Target, mannose-6-phosphate isomerase type II C-terminal domain-containing protein: MKKYIKEIIITIKPWGEEHLFALTKKYAAKILLIKKGHRLSLQYHNKKEETLYLQEGVLKLSIGKNNECLQSQTVHKGCIFHLPIKTVHRMEALEDSRLVEVSTPELNDVVRLDDDYRRASTRNNISKK

Starting minibinder: MSIKEEIYEILEELSKDVEEMQYKVLEMYMDGDLSDEMTKRLIKFLSIIQLVIYDLMEEVAKQ

Co-folded model of the target and the binder:
């Protein structure tokens, strides 16, 4: 019997976890669990557009057109923010945080500019050479 | 390039390959080519491998 009821798919990250609960050719959705004091990579997407809802916790959101002109603001529980394509962004958990992310389905469309768990300068040099 | 820098680059390439494998697994799952159970197991396994690679990269970088 093919299942209409499926289990969540969990990806373990150094900053917490991603819980994927929807993936179709038209949309994707996941929960991000970010541990206090950790931050995601500074990144942008070429095709992936997303909206995030902060269900629990407190975030520092850095956002801009490029990595040289970032503006930071605190996002509080209950807030929603939208990230258009090619928008440079980074999220840092000021408290243990849970976000709901809904997006277009291009999950592998990530350009990382800086990552606490890898050196971004080495990555940039390799990709340019 | 020093031996330390070369080892770091090898680990970085391995980390990139693991990430590409994760995306391929999810693509196969979305296309119906992979069972729910296998997808869950592979994604968990690959994410654990990624954590080990990050730990090694950090250790090499301290040198």
């Amino acid at each position: 019997m093919k299942k209409y009821i499926k289990e969540i798919i969990i990806t373990i990250k150094p900053w917490g976890e991603e819980h994927l609960f929807a993936l179709t050719k038209k949309y994707a959705a996941k929960i991000l669990l970010i541990k206090k004091g950790h931050r995601l990579s500074l990144q942008y997407h070429n095709k992936k557009e997303e909206t995030l809802y902060l269900q629990e916790g407190v975030l520092k959101l850095s956002i801009g057109k490029n990595n040289e002109c970032l503006q930071s603001q605190t996002v509080h529980k209950g807030c929603i923010f939208h990230l258009p394509i090619k928008t440079v962004h980074r999220m840092e958990a000021l408290e243990d945080s849970r976000l709901v992310e809904v997006s277009t389905p291009e999950l592998n469309d990530v350009v990382r500019l800086d990552d606490d768990y890898r050196r971004a300068s080495t990555r940039n040099n390799i990709s340019k050479k | 390039m020093s031996i330390k820098e070369e080892i770091y680059e090898i680990l970085e390439e391995l980390s990139k390959d693991v990430e590409e494998m994760q995306y391929k697994v999810l693509e196969m799952y979305m296309d119906g080519d992979l069972s729910d159970e296998m997808t869950k197991r592979l994604i968990k396994f690959l994410s654990i491998i990624q954590l080990v690679i990050y730990d090694l990269m950090e250790e090499v970088a301290k040198q």

Every structure and outcome here is computed, scored on a predicted interface and unconfirmed by experiment.

## Mutant 1: L51→E

The starting design is the reference until a mutant outscores it. What happens when L51, on binder helix 2 against target I12, K13 and P14, becomes glutamate?

The mutant is inferior by the score. E51 only grazes target I12, although binder Y8 gains contact with target R118 and binder D36 forms a salt bridge with target K6. A charged group probably suits this largely nonpolar patch poorly.

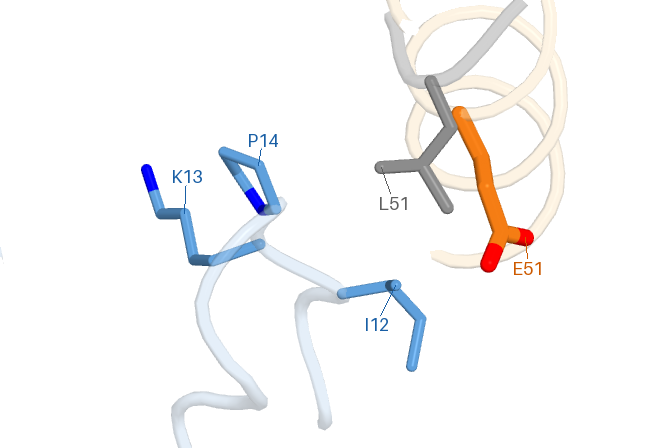
L51→E beside target I12, K13 and P14, with the old side chain gray, the new one orange and target residues blue. Only one of the repeated predictions is pictured each time, with dashes for its possible hydrogen bonds; a bond that most other predictions lack is treated as absent in the text.

## Mutant 2: S15→R

On binder helix 1, S15 hydrogen-bonds to target R118. How does arginine fare here?

By the score, it is level with the reference. R15 puts positive charge near target R112 and R118, and binder E19 and Y54 lose their contacts with R118. These changes look unfavorable and do not explain the even result.

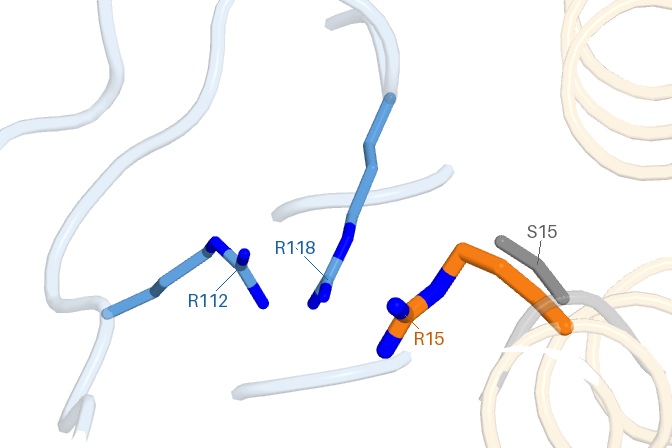
S15→R with target R112 and R118.

## Mutant 3: E19→I

Binder E19, on helix 1, forms salt bridges with target R112 and R118. What does isoleucine do in its place?

The score hardly moves. I19 finds no lasting partner, and binder Y54 loses target Y117. However, binder Y23 gains a hydrogen bond to the backbone of target L107, and binder I48 meets target I12, which may offset the losses.

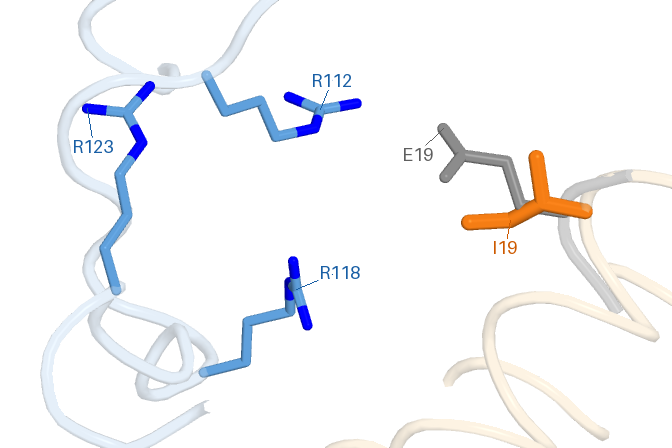
E19→I with target R112, R118 and R123.

## Mutant 4: S15→A

What if binder S15 becomes alanine, which lacks the hydroxyl that bonds to target R118?

Mutant and reference are comparable by the score. A15 makes no consistent contact, and binder Y8 loses its hydrogen bond to the backbone of target R119. With arginine also tolerated, the serine's bond seems to contribute little.

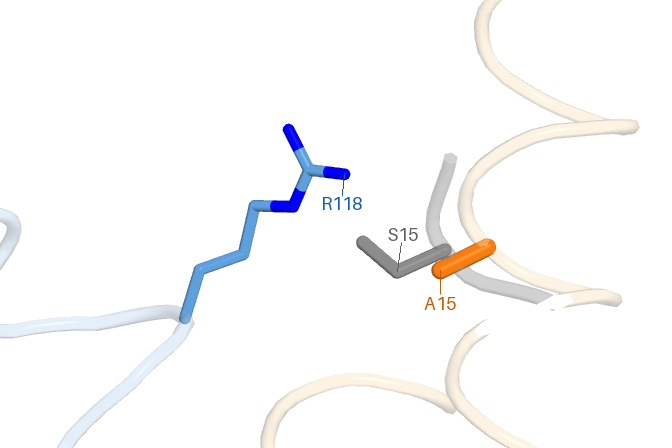
S15→A with target R118.

## Mutant 5: I43→H

Binder I43, on helix 2, rests against I9 and T11 of a target strand. How does histidine compare?

It is far inferior by the score. The prediction cannot place the binder reliably, so no new contacts can be described. A polar ring may be a poor substitute for a branched hydrocarbon against this strand.

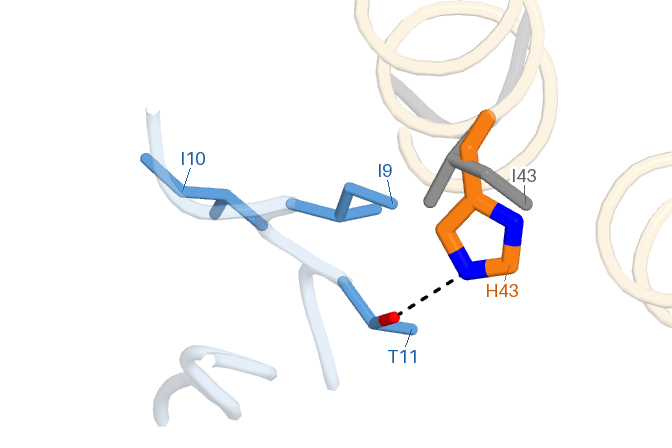
I43→H with target I9, I10 and T11.

## Mutant 6: Y29→Q

Y29, on binder helix 1, lies against target I9. What follows from changing it to glutamine?

The score rates this mutant far inferior, and its position on the target is too uncertain to interpret. The broad aromatic ring plausibly covers target I9 in a way that a flexible amide cannot.

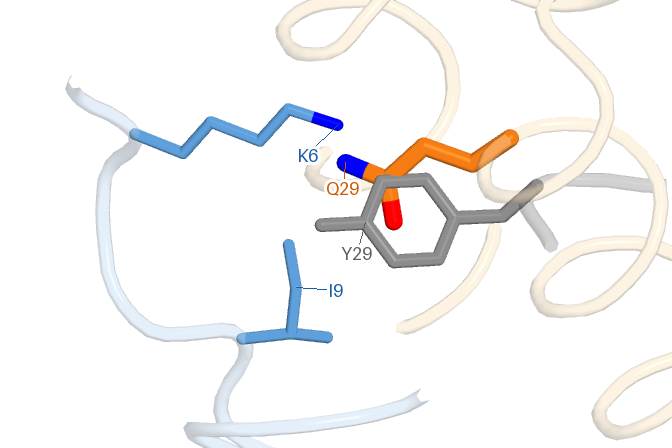
Y29→Q with target K6 and I9.

## Mutant 7: L51→Q

How does uncharged glutamine fare in place of binder L51, which contacts target I12, K13 and P14?

It is inferior by the score. Q51 merely brushes target I12, binder Y54 loses target Y117 and R118, and binder Y8 loses its bond to target R119. Since glutamine and glutamate both fall short, lost nonpolar packing is a likelier cause than charge alone.

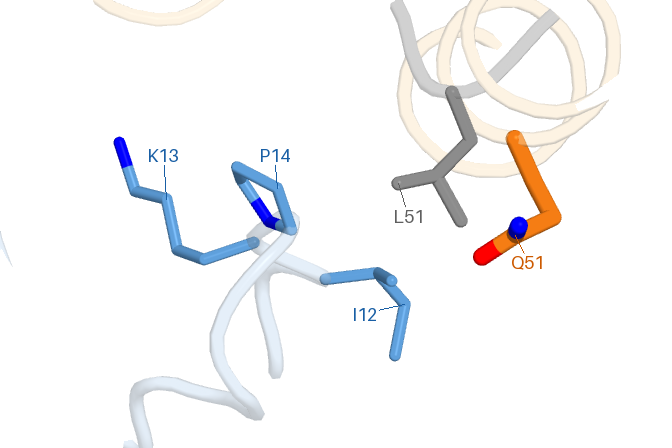
L51→Q with target I12, K13 and P14.

## Mutant 8: E12→N

Binder E12, on helix 1, makes only glancing contact with target R118 and R119. What is the effect of asparagine?

By the score, the substitution is inferior. N12 keeps just a faint contact with target R118, and binder Y54 no longer lies against that arginine. The glutamate's charge may attract this basic loop even without close contact.

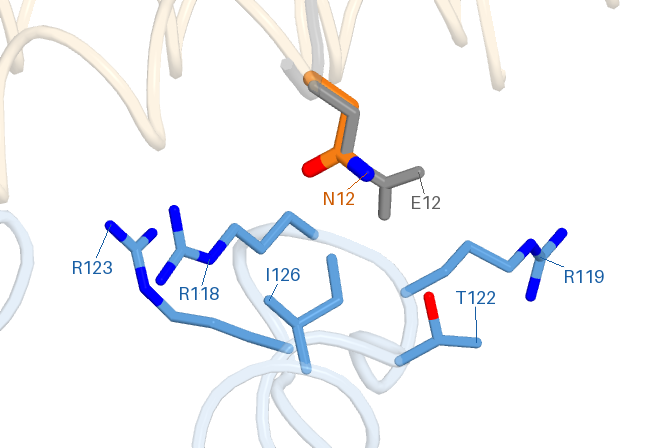
E12→N with target R118, R119 and R123.

## Mutant 9: M57→Q

Late in binder helix 2, M57 leans on target R118. What happens with glutamine there?

The score is essentially unchanged. Q57 lightly touches target Y117 and R118, and binder Y8 loses its bond to target R119. Close packing by this methionine appears dispensable.

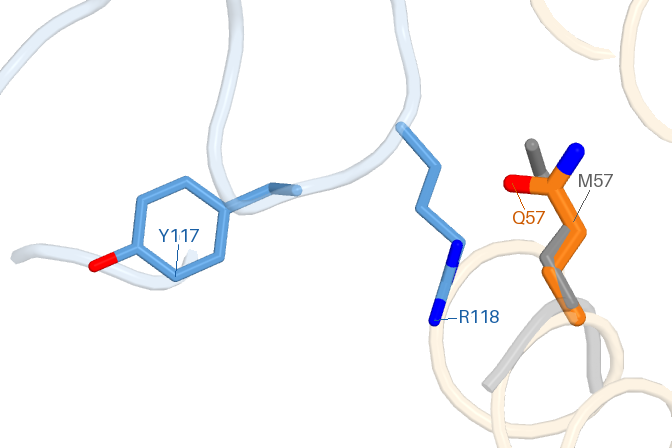
M57→Q with target Y117 and R118.

## Mutant 10: E12→T

What if binder E12, at the fringe of target R118 and R119, becomes threonine?

This mutant is inferior by the score. T12 only skims target R118, and the binder shifts, losing contacts from its Y8, L51 and Y54 to target R119, P14 and R118, respectively. Threonine and asparagine are both shorter than glutamate and neutral, so reach, charge or both probably matter.

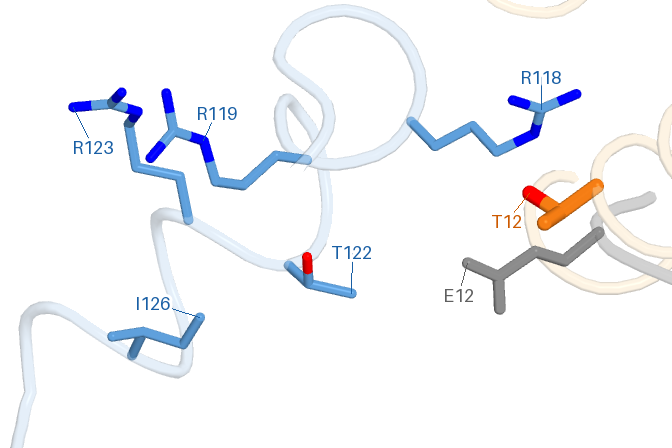
E12→T with target R118, R119 and R123.

## Mutant 11: Y8→N

Y8, on binder helix 1, lies along target R119 and hydrogen-bonds to its backbone. How does asparagine do?

It is on a par with the reference by the score. N8 has no persistent target contact, which suggests that this tyrosine matters much less than binder Y29.

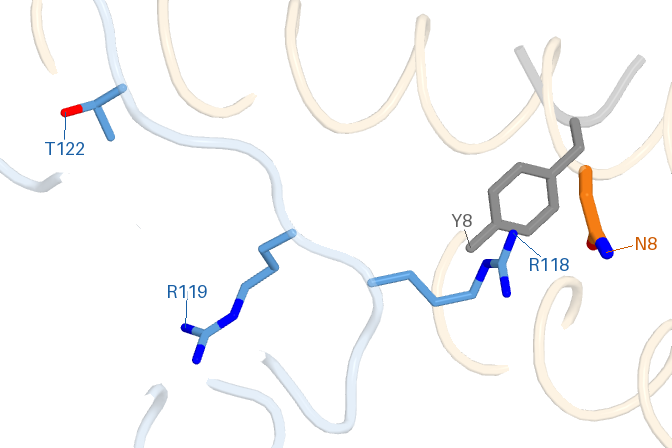
Y8→N with target R118, R119 and T122.

## Mutant 12: E9→D

Binder E9, on helix 1, has no regular partner on the target. What comes of shortening it to aspartate?

The score stays about the same, so the starting design remains the reference. D9 forms salt bridges with target R119 and R123. Such pairs may gain little over their interactions with water, but the contacts alone do not explain the result.

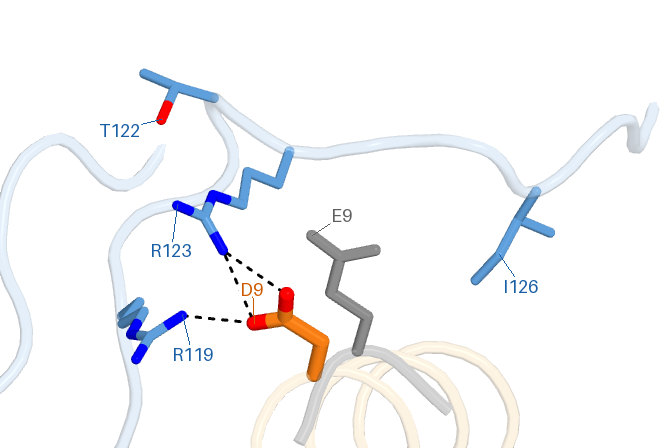
E9→D with target R119 and R123.

## Mutant 13: K44→Y

K44, on binder helix 2, just reaches target I10 and I12. How does tyrosine compare?

It is superior by the score, and this mutant becomes the reference. Y44 settles against target I12, as does binder I48, a helical turn away. An aromatic ring likely covers this hydrophobic strand residue better than a flexible, charged lysine.

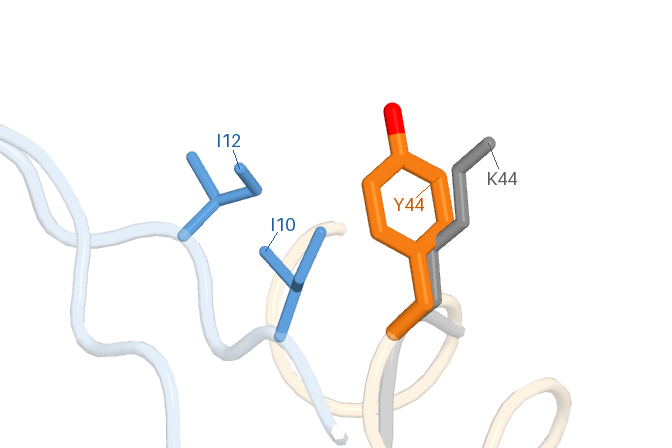
K44→Y with target I10 and I12.

## Mutant 14: I43→H

With Y44 in the binder, what happens when its neighbor I43, against target I9 and T11, becomes histidine?

The result is inferior by the score. H43 keeps both partners and hydrogen-bonds to target T11, while binder Y44 reaches target I10. Binder E13 pairs with target R123, but binder K16 also nears that positive charge, and binder S15 loses its bond to target R118. Histidine's hydrogen bond may not repay the cost of burying a polar ring.

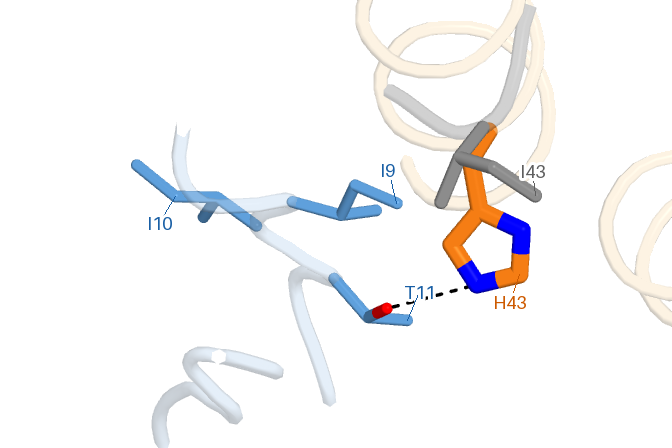
I43→H with target I9, I10 and T11.

## Mutant 15: D36→N

In the reference, D36 of binder helix 2 only brushes target K6. What does its neutral counterpart, asparagine, do?

By the score it is superior, and it joins Y44 in the reference. N36 rests against target K6 and hydrogen-bonds to the backbone of target E7. The amide can donate a hydrogen bond where aspartate cannot, and removing negative charge near that glutamate may also help.

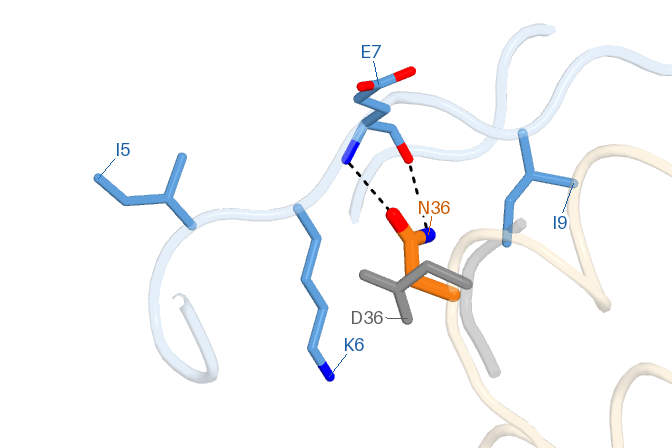
D36→N with target K6 and E7.

## Mutant 16: K16→D

Binder K16, on helix 1, makes slight contact with target R118. What happens when aspartate reverses its charge?

The mutant is superior by the score and becomes the reference, retaining Y44 and N36. D16 forms salt bridges with target R118 and R123 and nestles against the latter. Binder E5 also pairs with target R119, and binder E12 closes in on target R118. Replacing repulsion with attraction is the likely benefit.

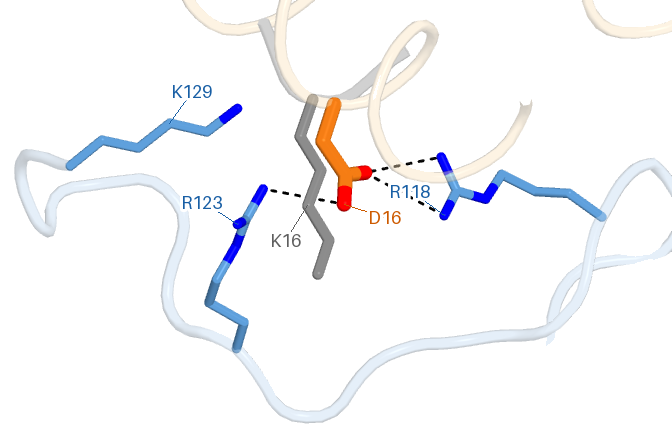
K16→D with target R118, R123 and K129.

## Mutant 17: I43→H

Binder I43 still contacts target I9 and T11. How does histidine fare in a binder carrying D16, N36 and Y44?

The score marks it inferior. H43 touches both residues and hydrogen-bonds to target T11, while binder L26 gains target I9 and L20, and binder Y44 gains target I10. Histidine trails isoleucine in every background tried, suggesting that a nonpolar fit here outweighs added contacts.

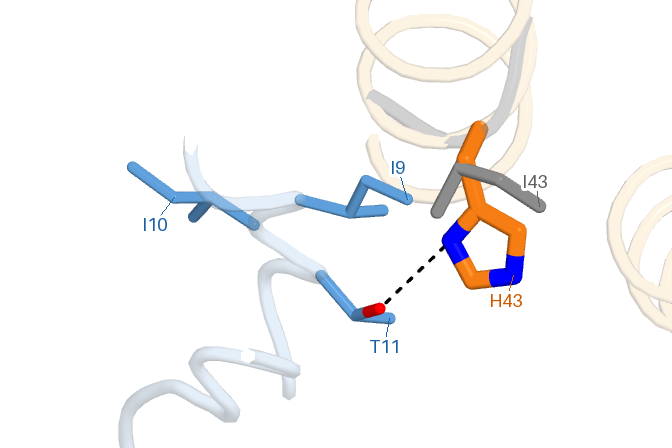
I43→H with target I9, I10 and T11.

## Mutant 18: S47→N

S47, on binder helix 2, sits against target T11 and I12 and hydrogen-bonds to the latter's backbone. What does the larger asparagine change?

This substitution is inferior by the score. N47 keeps those contacts and adds a bond to the backbone of target I10, but the binder shifts. Its E5, Y8 and E12 lose contacts with target R119, while its E12, D16 and E19 gain polar links to target R118, A120 and K13, respectively. The extra bulk may push the binder out of a better arrangement.

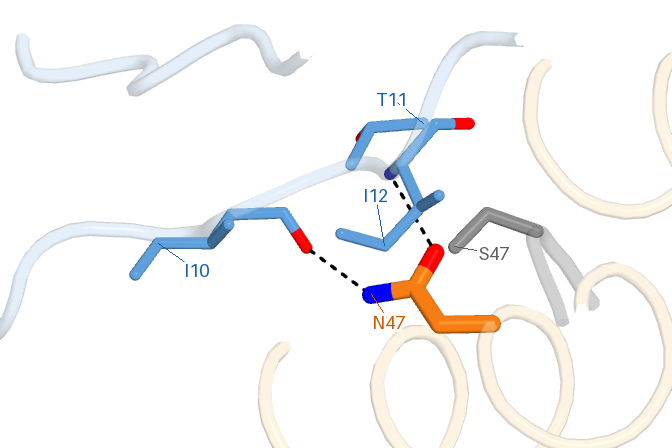
S47→N with target I10, T11 and I12.

## Mutant 19: I48→V

Binder I48, on helix 2, lies against target I12. What if it is trimmed to valine?

The two are about equal by the score, and the reference keeps I48. V48 still meets target I12, so the smaller hydrophobic side chain seems sufficient.

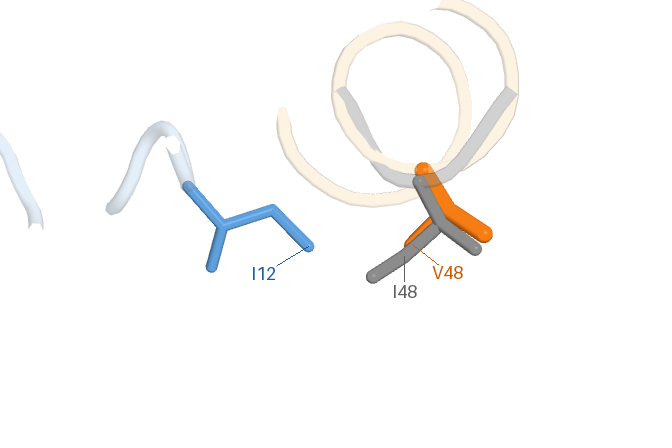
I48→V with target I12.

## The resulting design

The best design overall carries K16→D, D36→N and K44→Y. It is far superior to the start by the score, and its interface is predicted with confidence.

Final sequence: MSIKEEIYEILEELSDDVEEMQYKVLEMYMDGDLSNEMTKRLIYFLSIIQLVIYDLMEEVAKQ

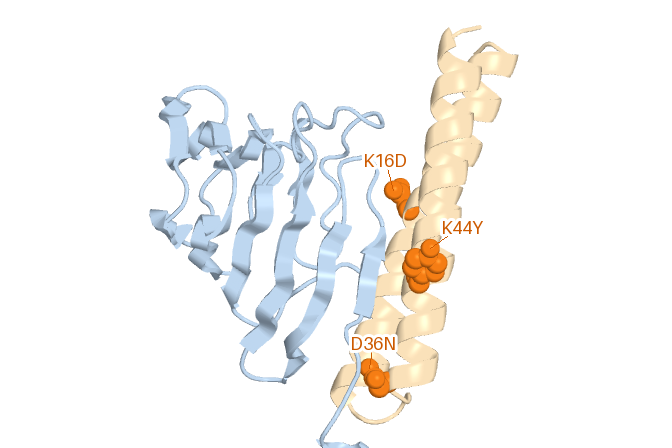
The final complex, with the target pale blue, the binder pale orange and the substituted side chains as orange spheres.

## What the predictions favor

Along target I9 to P14, the predictions favor hydrophobic cover: aromatic rings at binder positions 29 and 44, and aliphatic side chains at 43, 48 and 51. They prefer a small serine at binder position 47 and a neutral amide at 36, each bonding to the target backbone. Facing target R118, R119 and R123, they favor acidic residues at binder positions 12 and 16. Binder positions 8, 9, 15, 19 and 57 tolerate the individual substitutions tried.

The predictions argue against polar replacements for binder Y29, I43 and L51, a short neutral residue at 12, positive charge at 16 and extra bulk at 47. An added hydrogen bond or salt bridge does not by itself promise stronger predicted binding, particularly if it disturbs the fit along the target strand.